Researcher: Which surface of this FCD domain-containing protein does the minibinder cover?

The target sequence: MTWRDDLDALQFVAKNHGNCLVHRRAFRALLQKPPLQRDCEAFFQEHREAFEAAASAKIDAKTIADGVNFHLNSRQIRASLEEMGAGSRSQFVE

The starting binder: QNYEKTKERTVELTKKNGEKLYLKGIMIYRSSSSESPYTIYLKLYDSNGKELEEQKPLFDNEKFPSPDADFEDVLNNYVEEIKEEYGIVESKLQ

Folding the sequences together gives this model.
Amino acid sequence: MTWRDDLDALQFVAKNHGNCLVHRRAFRALLQKPPLQRDCEAFFQEHREAFEAAASAKIDAKTIADGVNFHLNSRQIRASLEEMGAGSRSQFVE
Amino acid sequence: QNYEKTKERTVELTKKNGEKLYLKGIMIYRSSSSESPYTIYLKLYDSNGKELEEQKPLFDNEKFPSPDADFEDVLNNYVEEIKEEYGIVESKLQ
Repeated sequence: MTWRDDLDALQFVAKNHGNCLVHRRAFRALLQKPPLQRDCEAFFQEHREAFEAAASAKIDAKTIADGVNFHLNSRQIRASLEEMGAGSRSQFVE
Repeated sequence: QNYEKTKERTVELTKKNGEKLYLKGIMIYRSSSSESPYTIYLKLYDSNGKELEEQKPLFDNEKFPSPDADFEDVLNNYVEEIKEEYGIVESKLQ
């Protein structure tokens, strides 16, 4: 993943080989505080699978073509985090 | 001369208490083929015209969907980002 200073966003390559962009504003909503760039990067690294799953879901739902760039919002990421947290919750009961 | 078109769209937002906010999006669409064909600027205002937030421009290269579809998607995504923080219960594209 890469931080884009010009966009104030985190960028990672999604399964369609395009760039998925997540603005600092989306991290602000997720973290419920104004995050530093480092906070955004750390949160992404901690939850990388959820971001990748959210990107994949959007690619499929919107039929995003190969190599096309797109954005994720906090709601899309949060939905993925909650879905994976439900699975982790099942493992956690163990 | 190098400047093709400017489109502006406003989303009227209603808070739980009935107070209005206004999200203004400005799309600058260029015919140049070397860089992003358009750029979108977003600013959020209160009912008195005071600027509350500004998001850095979204860049779109030739690999994004059509400018109009992307413009509406950008606006909708930003509304989702701010909904909880500002207590937004209704949005209306004008």

Modeller: It covers the target's L7 and D8, a patch around H23, R25 and R28, and the stretch from N69 to S74. All structures and binding changes here are computed, not measured.

Researcher: Is predicted binding preserved in the binder's E81D variant?

Modeller: Preserved and greatly improved, making it the incumbent, the design to beat. This helix position keeps its hydrogen bonds to target S74 and gains packing and a backbone hydrogen bond with target R25. The shorter side chain probably lets the helix sit closer.

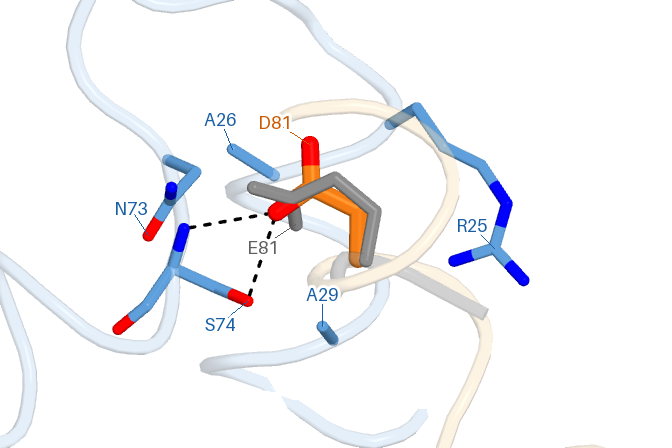
E81D near target R25, N73 and S74, with the old side chain gray, the new one orange and target residues blue. Each close-up shows one of several predicted models, with close polar atoms joined by dashes; only those that persist from model to model count as bonds in the text.

Researcher: So if I introduce E53P, does predicted binding go down?

Modeller: Yes, it drops. This strand position loses its salt bridges to target R25 and R28. Binder E54 takes them over, apparently without compensating fully, and proline may also distort the strand.

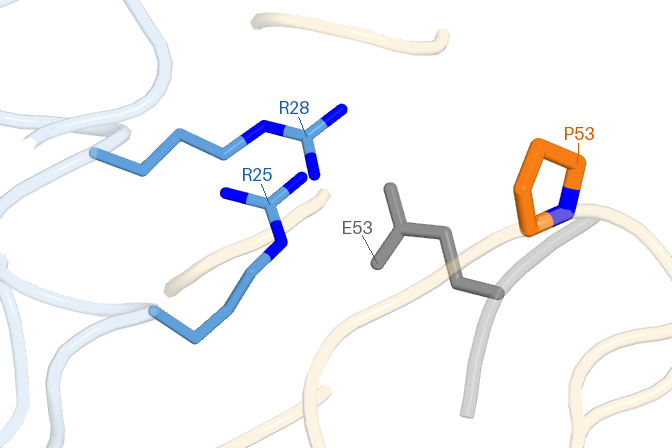
E53P with target R25 and R28.

Researcher: With F59K, E62D and D73E, is modelled binding tightened or loosened?

Modeller: Seemingly neither, so the incumbent stays. In a binder loop, D62 gains a backbone hydrogen bond to target N69. On the helix, E73 keeps the salt bridge to target K58 and reaches target H71. These additions bring no net benefit.

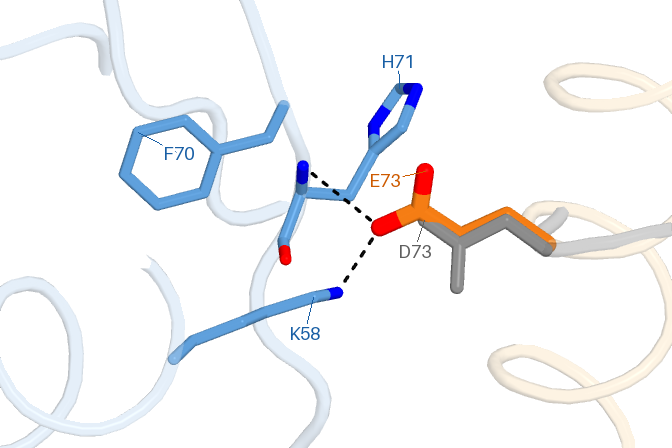
D73E with target K58, F70 and H71.

Researcher: Does predicted binding survive E53W, D73T and D81L?

Modeller: It's sharply reduced, and the binder can't be placed reliably. Removing three acids that face target R25, R28 and K58 plausibly spoils the charge match, but no single mutation can be blamed.

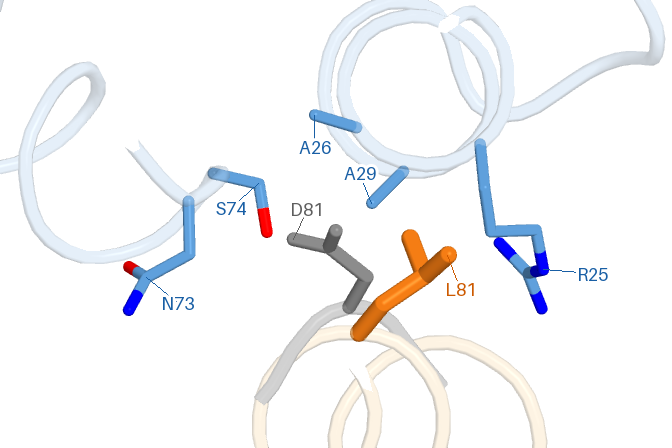
D81L, laid onto the earlier design's pose, near target R25, N73 and S74.

Researcher: If I introduce D73E and I82L, is binding expected to fall?

Modeller: Yes, steeply. Binder I82, on the helix, rests against target R25, whereas leucine only grazes it, and binder D81 loses its backbone hydrogen bond there. Since D73E is tolerated in another combination, suspicion falls on leucine's different branching.

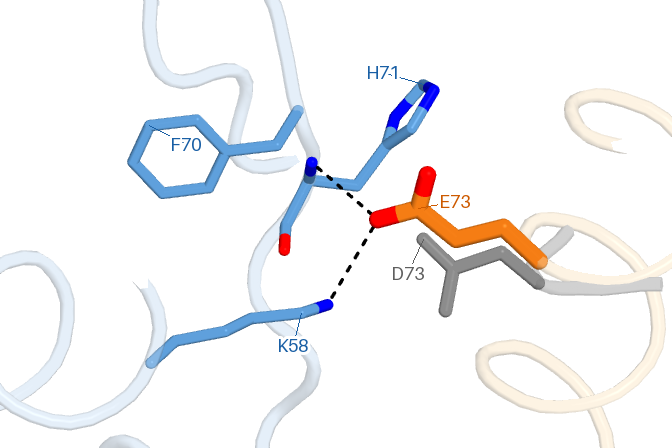
D73E beside target K58, F70 and H71.

Researcher: Do L58K and D73M tighten or loosen predicted binding?

Modeller: They loosen it, by the look of it. The binder's strand position 58 stops packing against target H23, while M73 trades the salt bridge with target K58 for contact with target H71. Either loss could matter.

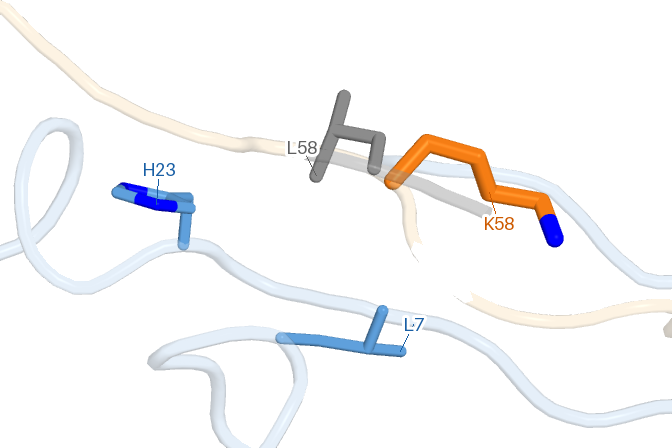
L58K with target L7 and H23.

Researcher: Is modelled binding preserved with S36P, F59K and D73E?

Modeller: Yes, essentially preserved, and the incumbent stands. Binder loop position 36 makes no lasting contact either way, position 59 still only brushes the target, and E73 again reaches target H71.

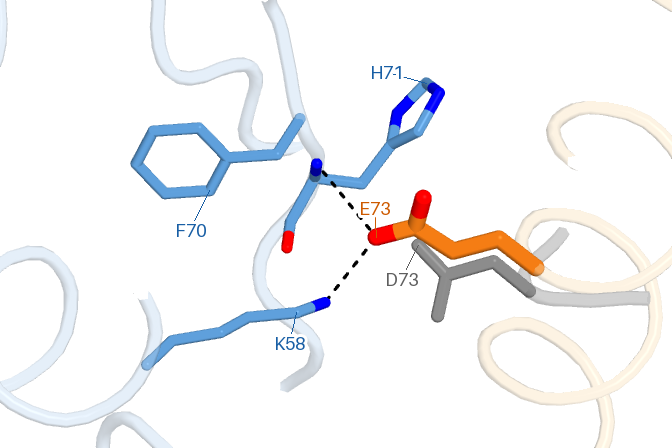
D73E near target K58, F70 and H71.

Researcher: And with F59K alone, does predicted binding go down?

Modeller: Yes, it drops. Phenylalanine skims target D6 and L7, lysine skims only L7, and binder K56 loses its packing against target D6. These small shifts don't clearly explain the result.

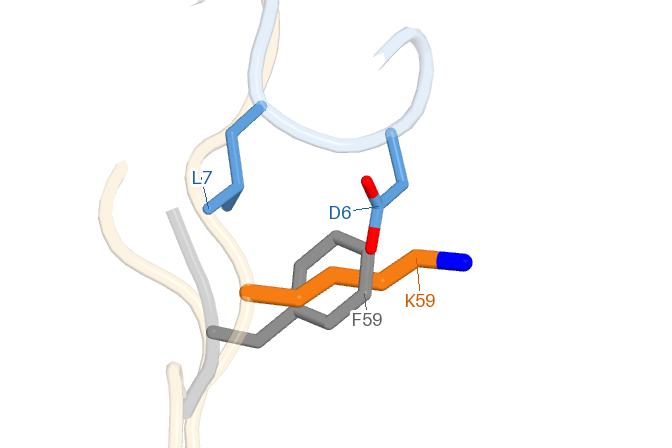
F59K with target D6 and L7.

Researcher: With F59K, D60V and E62D, is computed binding tighter or looser?

Modeller: Tighter, it appears, and all three join the incumbent. Binder V60 packs against target L7, where aspartate had no stable contact, and K59 pairs backbones with target D6. Binder D62 gains a salt bridge to target R4 and a hydrogen bond to target N69, despite the target's like-charged D6 nearby. Valine suits strands and may help align this segment, though it isn't tested alone.

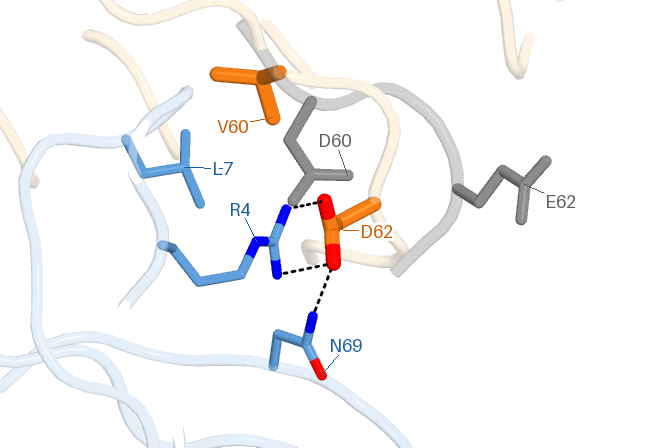
E62D and D60V, with the old binder laid onto the new pose, near target R4, L7 and N69.

Researcher: Is predicted binding preserved in the E85A variant?

Modeller: No, it's reduced. Alanine can't make this helix glutamate's salt bridges to target R25 and R28, and binder E53 also loses its bridge to R25. The arginine pair seems to need both acids.

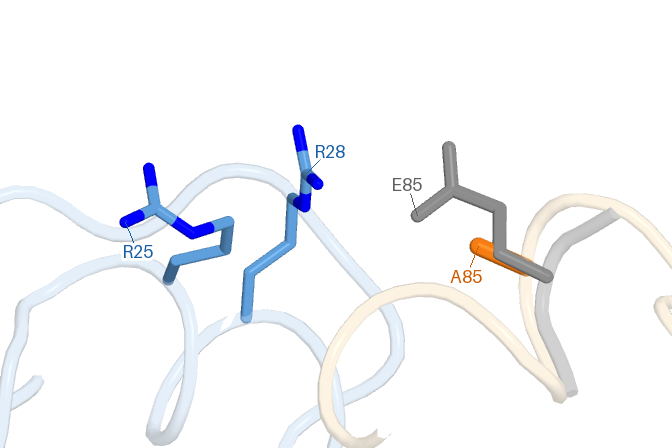
E85A with target R25 and R28.

Researcher: So if I introduce D62V, does modelled binding decline?

Modeller: Yes, it declines. Valine loses the links to target R4 and N69, and binder V60 comes away from target L7. The aspartate probably anchors both the loop and the adjoining strand.

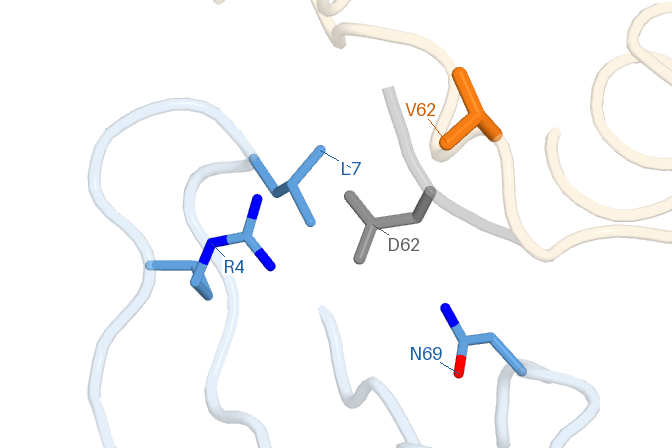
D62V with target R4, L7 and N69.

Researcher: With K56R and D62T, is predicted binding tightened or loosened?

Modeller: Loosened, by the look of it. Binder loop residue R56 adds salt bridges to target D5 and D8 but approaches the target's positive R24, while T62 lets go of target R4 and N69. Those costs may outweigh the new bridges.

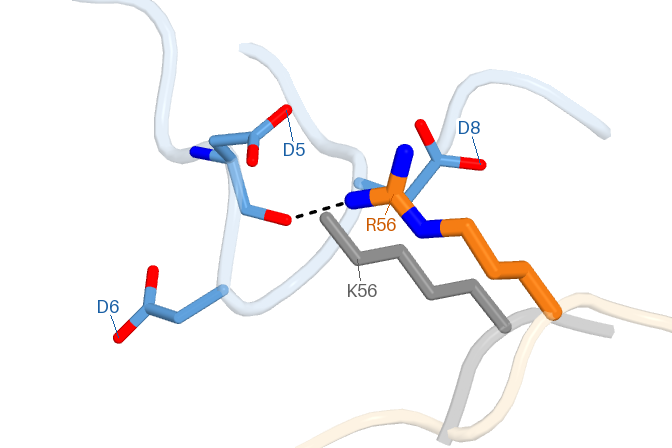
K56R with target D5, D6 and D8.

Researcher: Does computed binding hold up with V60D and N77V?

Modeller: No, it's reduced. Binder position 60 loses its packing against target L7. On the helix, V77 lies against target H71, L72 and N73 but lacks asparagine's hydrogen bond to N73. Both losses may contribute.

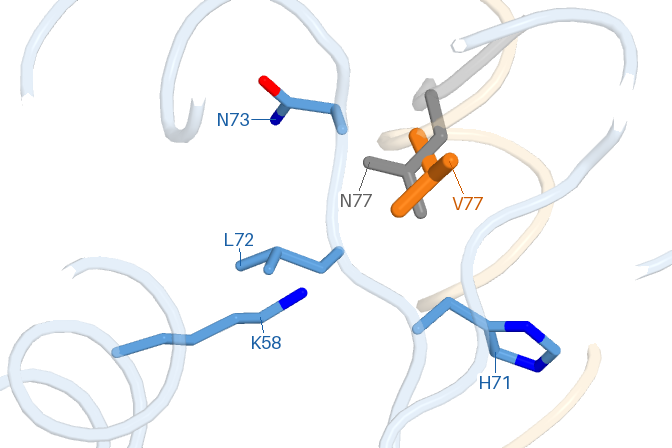
N77V with target H71, L72 and N73.

Researcher: If I introduce E84Y and Y86Q, does predicted binding go down?

Modeller: Yes, it drops. The binder helix loses E84's salt bridge to target R78, and Y86's faint contact with target R25 and R28. The missing charge is a plausible cause, though the mutations aren't separated.

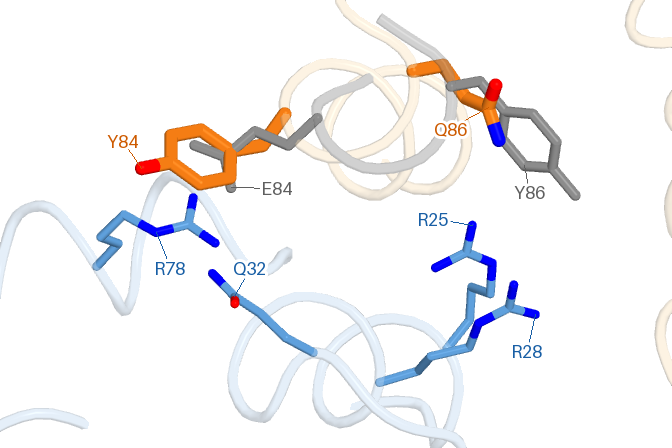
E84Y and Y86Q with target R25, R28, Q32 and R78.

Researcher: Do D62E, Y78N and D81N tighten or loosen modelled binding?

Modeller: They appear to loosen it. Binder E62 keeps the bridge to target R4 but loses target N69. Binder N78 swaps tyrosine's packing against target R25 for a hydrogen bond to target H23, and binder N81 keeps most contacts except the backbone bond to R25. The cost may be shared.

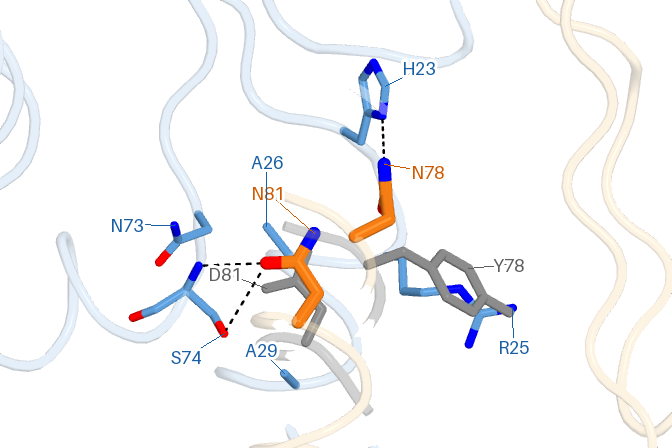
D81N and Y78N with target H23, R25, N73 and S74.

Researcher: Is predicted binding preserved with K59F and D81N?

Modeller: Preserved and improved, so both are kept. Binder F59 retains the backbone pairing with target D6, and N81 retains all of aspartate's contacts, suggesting that charge is dispensable there. Binder K83 and E84 gain contacts with target R75, which may help, but neither mutation can take sole credit.

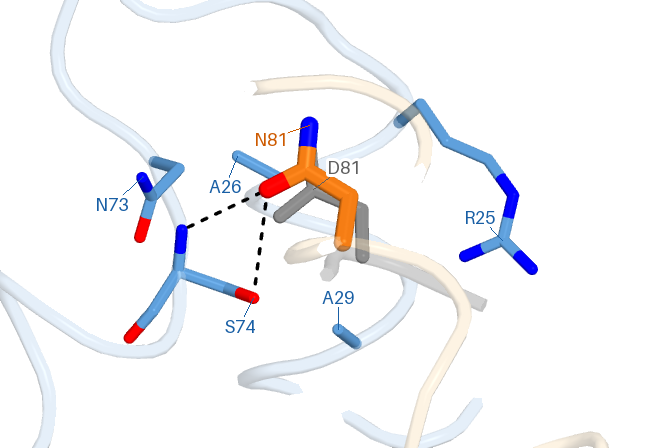
D81N with target R25, A26, N73 and S74.

Researcher: Which design ranks best overall?

Modeller: That incumbent, predicted to bind far better than the start. It differs by D60V, E62D and E81N, with phenylalanine back at 59.

Its sequence: QNYEKTKERTVELTKKNGEKLYLKGIMIYRSSSSESPYTIYLKLYDSNGKELEEQKPLFVNDKFPSPDADFEDVLNNYVENIKEEYGIVESKLQ

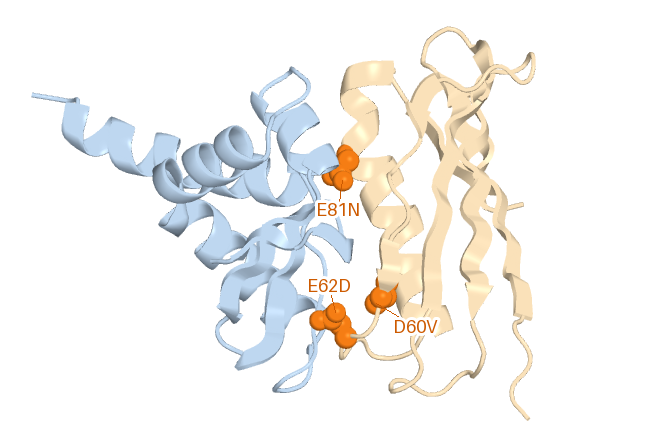
The final complex, with the target pale blue, the binder pale orange and side chains that differ from the start as orange spheres.

Researcher: What does this target want from a binder?

Modeller: The predictions favor acids at binder positions 53 and 85 facing target R25 and R28, and at 84 facing target R75 and R78. Position 81 suits a short polar side chain, aspartate or asparagine, that fits against target R25 while hydrogen bonding to target S74. Along the binder's strand and loop, they favor hydrophobic L58 and V60 against target L7, F59 between them, and D62 linking target R4 and N69. Combined mutations also suggest keeping binder N77, Y78 and I82.

They argue against stripping the acids that face the arginines, putting proline at 53, or replacing D62 with valine or threonine. Extra contacts alone don't ensure better predicted binding, especially when they cost an existing salt bridge or hydrogen bond.